Target, a phospholipase/carboxylesterase/thioesterase domain-containing protein from a Planctomycetota bacterium: MLIYEVVPPKRRPRHETAFHCLVLHGLGDSMAGWMPAAPLFDLPELGWVFANAPDEYYGGYSWFELGERMYPDAAGVHRSRAELEETIDHLLGELAIPSERLFVLGFSQGCLMALELALRGPRVFAGVVAISGWVHGIEDYPAQFGAAAPEQHVLMTHGLLDPMLPIDVVRPQAAALKQLGLDLEWREYRKDHGLDPAMEVGDVRRWLNQRMAGALPKPDPLAT

Starting binder, a nanobody numbered sequentially along its chain: QVQLVESGGRLVQTGGSLRLSCAASGDTVNTYMLGWFRQAPGKEREFVAAITPDGKNKYYADSVAGRFTISRDNAKNTVALQMNSLKPEDTAIYYCAAFGAGGPFGSPDYWGQGTQVTVSS

This is the structural model for those sequences.
């Protein structure tokens, strides 16, 4: 089970139970590195969960090893998904929420892991935000889709200027997933690899709000 | 803060070799992942190679893998790029870069001024 930190919502949520967002950091980063980013989204009714990846990496943490050509170690990806599944079981029990009240937001390596959870795992999340990453084993789909994959809602974002993960490699992967029937929205920004604090953060905030609003029962206007 | 100064860029013929060097200085520079990026005229800057603080892990773009080798010398605070089997497509300004705590796959925190490499037919 992974180490994580829960940050409760800043304001009483409108919902019977609060939504939470599990954040998966990039290579060499940590839960502590991402905790300051949460206020940028300006979602005071949303709880946040920050996890450290399982392996130490130069003062931070790593989800999986990369070869010299930056290909993921498949065994490492599989192990980290298993650790995340176990951690999510514990987390949902601690928060007393169903997985449909948990968002997953992943950046870089964490983006790949968020997609692994969404596409191969058994849980339907509130939504999945996949930032500046890529898809592991795109050729495995649709055969390797987990039972929850058709029910997922994914926002996948990328930088036009990303020198680490060129958009012309990642964009076809997103397109392939859409063609296989996934509810996947693809957005491009004039940015490099990092999180854009203006346009991208604003779009993610709006998307998360829309997901939360759509999950609530509509009020009956005739109720008294 | 970190300062980076590249050297060694010049004109070479196709099939030739060239070694670039980058002098790195500043607080805690040995804790940074160091790397090389390049930008050809009219194109976006692209990743070339990176090396971890202890030198144990090296990463290369597909376009240069097998031809380029990154190395670092922490006693001298230098990072080098050995470029073999050069092609006209390798013509670019080459930038040394340093990555902070966000790891090698965040945006680099520091950049050098660049050194021009020109590969003639």
């Amino acid at each position: 089970m992974l180490i994580y930190e829960v940050v409760p919502p800043k304001r009483r949520p409108r919902h019977e139970t609060a939504f939470h967002c599990l954040v998966l950091h990039g290579l060499g980063d940590s839960m502590a590195g991402w905790m300051p980013a949460a206020p940028l989204f300006d979602l005071p009714e949303l709880g946040w969960v920050f996890a450290n990846a399982p392996d130490e990496y130069y003062g931070g943490y790593s989800w999986f090893e990369l070869g010299e050509r930056m290909y993921p170690d498949a065994a490492g990806v599989h192990r980290s998904r298993a650790e995340l599944e176990e951690t999510i079981d514990h987390l949902l029990g601690e928060l007393a929420i169903p997985s449909e009240r948990l968002f997953v937001l992943g950046f870089s390596q964490g983006c790949l892991m968020a997609l692994e959870l969404a596409l191969r795992g058994p849980r339907v999340f509130a939504g999945v935000v996949a930032i500046s990453g890529w898809v592991h084993g795109i050729e495995d789909y649709p055969a390797q889709f987990g039972a929850a994959a058709p029910e997922q809602h994914v926002l996948m974002t990328h930088g036009l200027l990303d020198p680490m993960l060129p958009i012309d490699v990642v964009r076809p992967q997103a397109a392939a997933l859409k063609q296989l029937g996934l509810d996947l929205e693809w957005r491009e920004y004039r940015k490099d690899h990092g999180l854009d604090p203006a346009m991208e953060v604003g779009d993610v905030r709006r998307w998360l709000n829309q997901r939360m609003a759509g999950a609530l029962p509509k009020p009956d206007p005739l109720a008294t | 803060q970190v300062q980076l100064v590249e050297s060694g860029g010049r004109l070479v013929q196709t099939g030739g070799s060239l070694r670039l060097s980058c002098a790195a200085s500043g607080d805690t520079v040995n804790t940074y992942m160091l790397g090389w990026f390049r930008q050809a005229p009219g194109k976006e800057r692209e990743f070339v190679a990176a090396i971890t603080p202890d030198g144990k892990n090296k990463y290369y773009a597909d376009s240069v893998a097998g031809r380029f080798t990154i190395s670092r010398d922490n006693a001298k605070n230098t990072v080098a790029l050995q470029m073999n089997s050069l092609k006209p497509e390798d013509t670019a300004i080459y930038y040394c870069a340093a990555f902070g705590a966000g790891g090698p796959f965040g945006s680099p925190d520091y950049w050098g001024q660049g050194t021009q490499v020109t590969v003639s037919s």

The site consisted mostly of target loops. The binder's CDR2 met target Tyr57 and Tyr58, its framework covered target Pro163 and Met164, and its CDR3 lay against nonpolar target Leu27, Leu66 and Met70 and reached the acidic Asp192. All structures and outcomes here were computed, not measured.

## Mutant 1

The starting design, the first baseline, received Pro104Tyr and Phe105Leu in CDR3. Pro104 had rested on target Leu27 and Tyr57, and Phe105 on target Leu27, Leu66, Met70 and Met164.

The pair was predicted to be strongly deleterious. No reliable binding arrangement emerged, so neither replacement could be singled out.

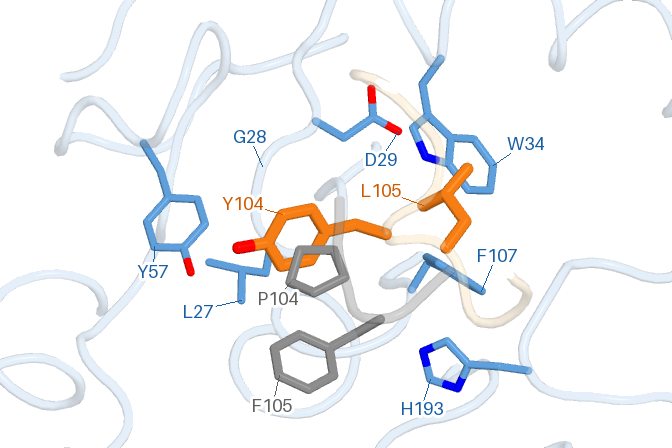
Pro104Tyr and Phe105Leu overlaid on the baseline pose (old side chains gray, new orange), with target residues including Leu27 and Tyr57 in blue. The close-ups each come from a single predicted structure, whose polar contacts are dashed; the description keeps to bonds found in a majority of the models.

## Mutant 2

Asn57Gln and Lys58Arg changed CDR2, where Asn57 had hydrogen-bonded to target Tyr58 and Lys58 had grazed target Glu68.

Predicted to be beneficial, this mutant became the baseline. Gln57 kept the hydrogen bond and Arg58 the marginal contact, leaving the gain unexplained.

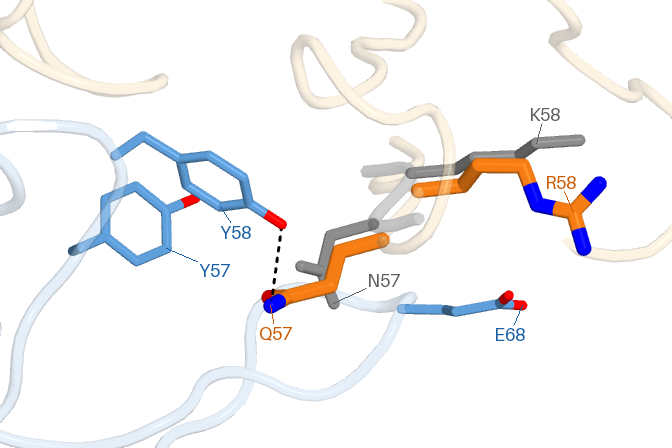
Asn57Gln and Lys58Arg beside target Tyr57, Tyr58 and Glu68.

## Mutant 3

Tyr59Lys in CDR2 was combined with Gly103Arg and Ser107Leu in CDR3. Tyr59 had hydrogen-bonded to target Tyr57 and lain against target Leu66 and Met70, while the other two made only light contact.

The prediction was strongly deleterious, with no dependable model of the complex. Exchanging an aromatic ring for a charge beside nonpolar residues may have contributed.

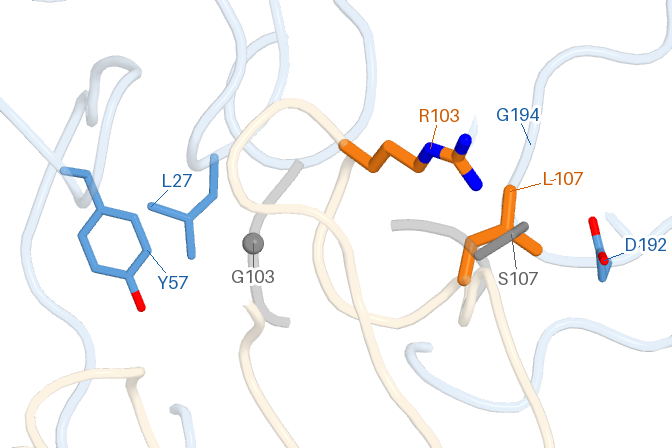
Gly103Arg and Ser107Leu overlaid on the baseline pose near target Leu27 and Asp192.

## Mutant 4

Pro104Tyr was made alone, removing a proline that contacted target Leu27.

It was predicted to be neutral and was not kept. Tyr104 found no consistent partner, and binder Gln57 lost its hydrogen bond to target Tyr58. Tyrosine alone therefore seemed unlikely to explain mutant 1.

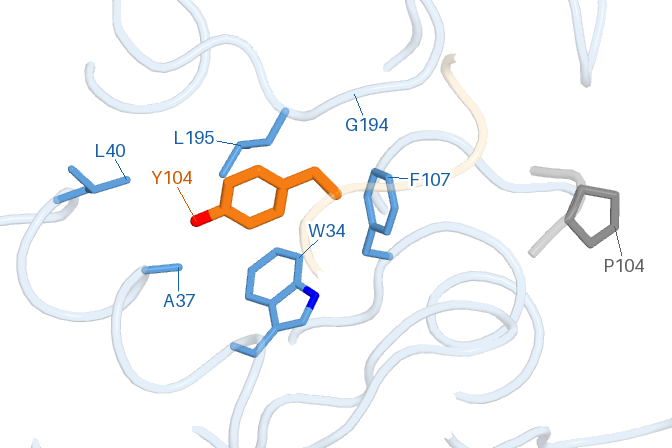
Pro104Tyr near target Trp34 and Leu195, with the old binder overlaid on the new pose.

## Mutant 5

CDR2 received Thr52Leu and Arg58Asn. Thr52 had both packed against and hydrogen-bonded to target Tyr58, whereas Arg58 had only brushed target Glu68.

This mutant was predicted to be strongly deleterious and could not be placed with confidence. Leucine lacks threonine's hydroxyl, a possible cause, though the replacements were not separated.

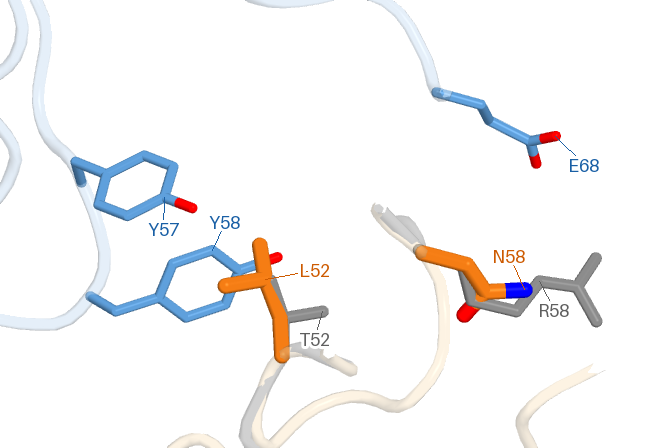
Thr52Leu and Arg58Asn overlaid on the baseline pose near target Tyr58 and Glu68.

## Mutant 6

Gln57Lys, Phe105Leu and Ser107Arg came together. Gln57 had hydrogen-bonded to target Tyr58, Phe105 had occupied a largely nonpolar pocket including target Met70 and Trp134, and Ser107 had skimmed target Asp192 and Gly194.

The combination was predicted to be strongly beneficial, and all three entered the baseline. Lys57 formed a salt bridge with target Glu65, and Arg107 another with target Asp192. Leu105 contacted target Leu66, Met70, Trp134 and Leu165, its backbone hydrogen-bonding to target Ser108 and His193. Pairing positive charges with acidic residues plausibly helped, although no replacement was tested alone.

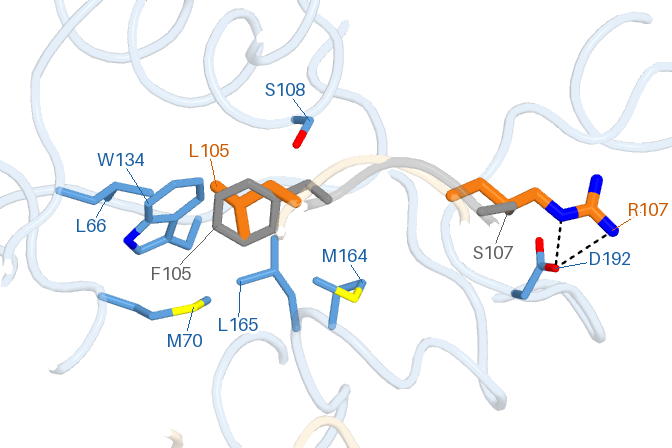
Phe105Leu and Ser107Arg among target Met70, Trp134 and Asp192.

## Mutant 7

Asp54Phe and Tyr59Leu in CDR2 accompanied Gly102Ile in CDR3. Asp54 had hydrogen-bonded to target Tyr58 and Tyr59 to target Tyr57, while Gly102 lightly touched target Leu27 and Gly28.

A strongly deleterious effect was predicted, without a credible complex. Neither new CDR2 side chain could form hydrogen bonds, which may have loosened the hold on the target tyrosines.

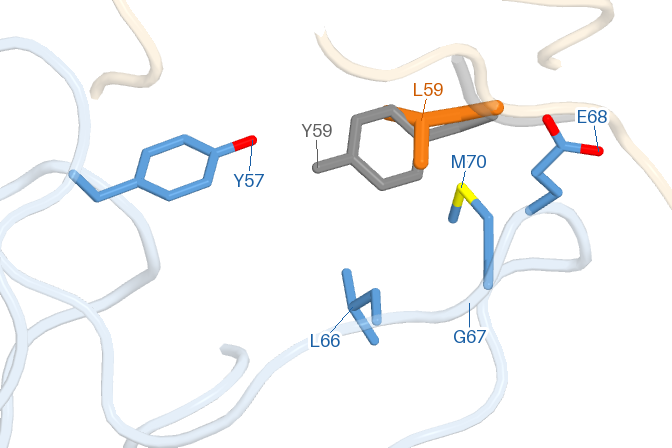
Tyr59Leu overlaid on the baseline pose near target Tyr57, Leu66 and Met70.

## Mutant 8

Met33Phe altered a CDR1 residue that leaned on target Tyr57.

The replacement was predicted to be neutral, and methionine stayed. Phe33 reached both target Tyr57 and Tyr58, but binder Leu105 lost its backbone hydrogen bond to target Ser108, perhaps offsetting the added packing.

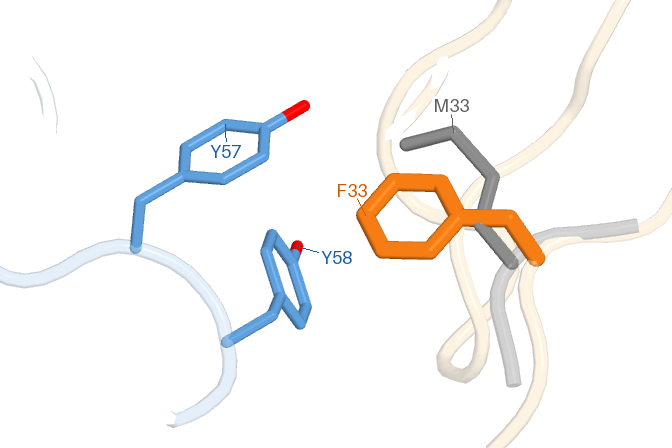
Met33Phe beside target Tyr57 and Tyr58.

## Mutant 9

Lys57Arg was paired with Ala101Ser in CDR3. Lys57 had formed the salt bridge to target Glu65, and Ala101 had just reached target Gly28.

With a neutral prediction, the baseline stood. Arg57 preserved the bridge, packed against both target tyrosines and hydrogen-bonded to Tyr58, while Ser101 remained peripheral. The shared positive charge may have mattered more than the extra contacts.

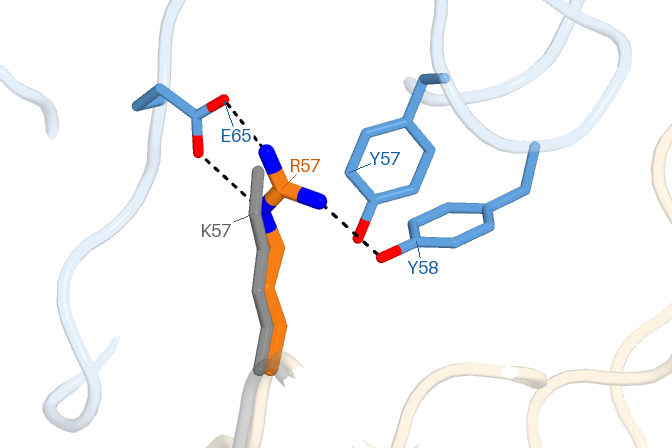
Lys57Arg with target Tyr57, Tyr58 and Glu65.

## Mutant 10

Arg58Asp was made with the reversion Leu105Phe. In this baseline, Arg58 formed a salt bridge with target Glu68, and Leu105 sat in the nonpolar pocket.

The pair was predicted to be strongly deleterious, and its placement was uncertain. Because earlier baselines had accommodated Phe105, repulsion between Asp58 and target Glu68 was the likelier explanation.

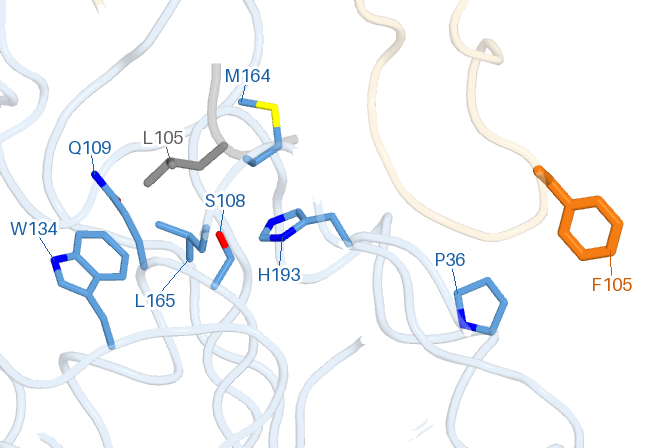
Leu105Phe overlaid on the baseline pose near target Ser108, Trp134 and Leu165.

## Mutant 11

This mutant carried Asp54Trp, Phe99Tyr and Arg107Lys. Asp54 had engaged target Tyr58, Phe99 in CDR3 had grazed target Met164, and Arg107 had paired with target Asp192.

Together they were predicted to be strongly deleterious, yielding no trustworthy complex. Bulky tryptophan in place of aspartate was the most drastic change, but its role was not isolated.

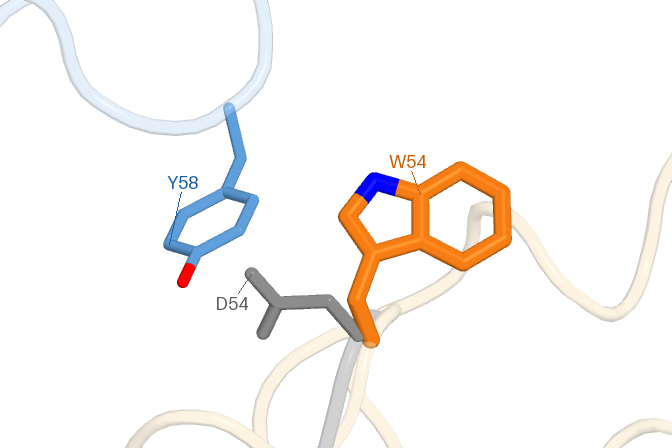
Asp54Trp overlaid on the baseline pose beside target Tyr58.

## Mutant 12

Asp54Glu added one methylene group to a side chain that packed against and hydrogen-bonded to target Tyr58.

It was predicted to be strongly deleterious. Glu54 held no stable target contact, and binder Leu105 lost its backbone bond to target Ser108. Since the charge was unchanged, aspartate's shorter reach probably mattered, consistent with mutants 7 and 11.

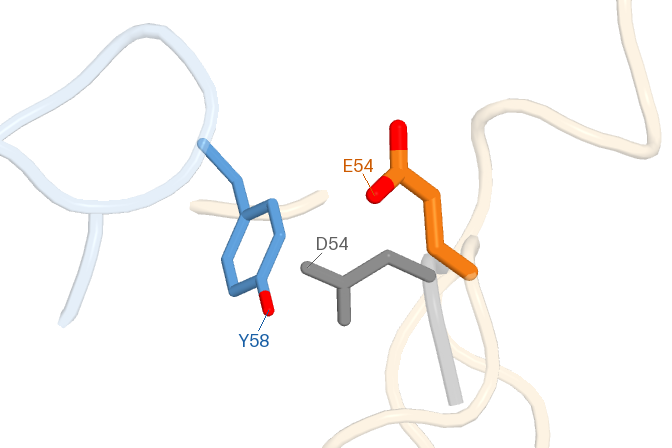
Asp54Glu with target Tyr58.

## Mutant 13

Pro104Tyr was tried on the current baseline, where the proline contacted target Leu27 and Met70.

Here it was predicted to be beneficial and was carried forward. Tyr104 packed against target Tyr57 and Tyr58, while binder Leu105 gave up target Leu66, Trp134 and the Ser108 bond. Aromatic packing apparently outweighed those losses. Mutant 1 had also contained Tyr104 and Leu105, so their value seemed to depend on binder positions 57, 58 or 107.

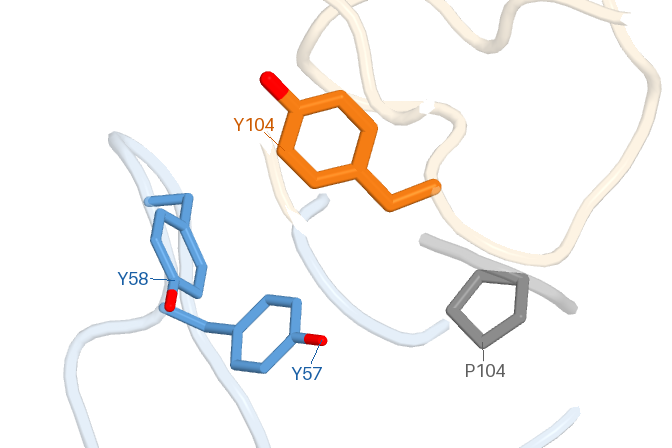
Pro104Tyr beside target Tyr57 and Tyr58, with the old binder overlaid on the new pose.

## Mutant 14

CDR3 received Tyr104Trp, Leu105Ile and Arg107Tyr. Tyr104 had contacted the target tyrosines, Leu105 target Leu27, Met70 and Met164, and Arg107 target Asp192.

The mutant was predicted to be deleterious. Trp104 took over Leu105's former partners, Ile105 moved to target Gly28 and Asp29, and Tyr107 touched target Pro163 and Asp192 without a salt bridge. Either the rearrangement or the lost charge could have been responsible.

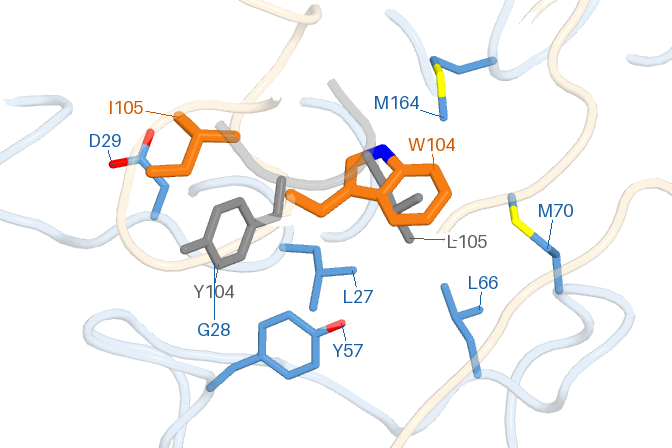
Tyr104Trp and Leu105Ile among target Leu27, Asp29, Met70 and Met164.

## Mutant 15

Thr52Trp and Gly102His enlarged two small residues. Thr52 had hydrogen-bonded to target Tyr58, and Gly102 had skirted target Leu27, Gly28 and Asp29.

The predicted effect was strongly deleterious, with no reliable docking. As in mutant 5, added bulk and a lost hydroxyl at position 52 were possible causes, though crowding at 102 could also have contributed.

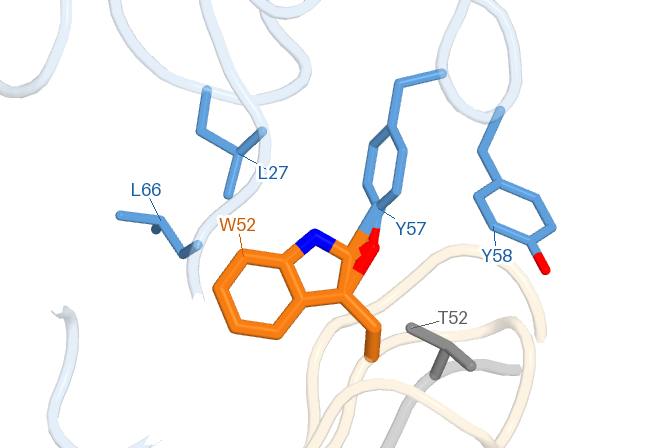
Thr52Trp overlaid on the baseline pose near target Tyr57 and Tyr58.

## Mutant 16

Leu105Trp and Arg107Leu replaced the leucine resting on target Leu27, Met70 and Met164 and the arginine paired with target Asp192.

They were predicted to be strongly deleterious. Trp105 kept those partners and added a backbone hydrogen bond to target Leu27, but Leu107 could only pack against Asp192. Binder Tyr104 also left the target tyrosines for Asp29. The lost salt bridge and aromatic packing probably outweighed the new bond.

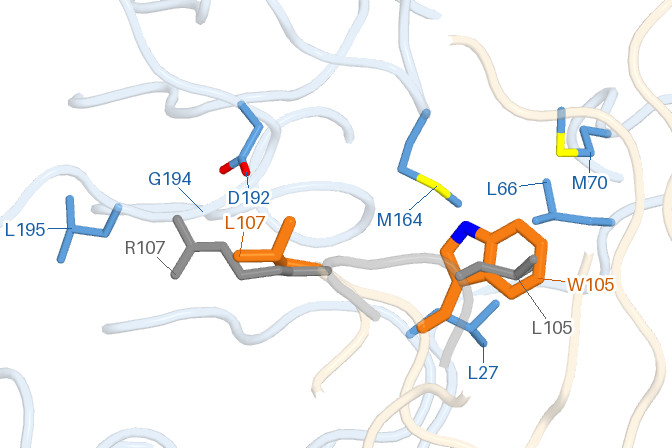
Leu105Trp and Arg107Leu near target Leu27, Met70 and Asp192.

## The resulting design

Mutant 13 was the best design, combining Asn57Lys, Lys58Arg, Pro104Tyr, Phe105Leu and Ser107Arg. Its interface was confidently modelled and predicted to be far better than the starting one.

Final sequence: QVQLVESGGRLVQTGGSLRLSCAASGDTVNTYMLGWFRQAPGKEREFVAAITPDGKKRYYADSVAGRFTISRDNAKNTVALQMNSLKPEDTAIYYCAAFGAGGYLGRPDYWGQGTQVTVSS

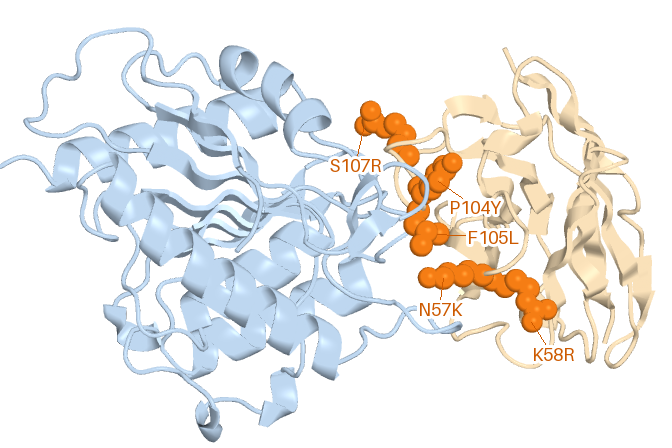
The final complex, with the target pale blue, the binder pale orange and side chains differing from the start as orange spheres.

The predictions favored positive side chains at binder positions 57, 58 and 107, facing target Glu65, Glu68 and Asp192. Around target Tyr57 and Tyr58, they favored short hydrogen-bonding residues, Thr52 and Asp54, together with aromatic Tyr59 and, in this background, Tyr104. Leucine at binder position 105 suited the nonpolar patch of target Leu27, Met70 and Met164. Framework Phe37 and Phe47 also covered target Met164 but were never varied.

The clearest change to avoid was lengthening binder Asp54. Evidence from combined replacements also argued against bulk at 52 or 102, an acid at 58, and removing Tyr59 or Arg107. Extra contacts alone, as at binder positions 33 and 57, brought no predicted gain.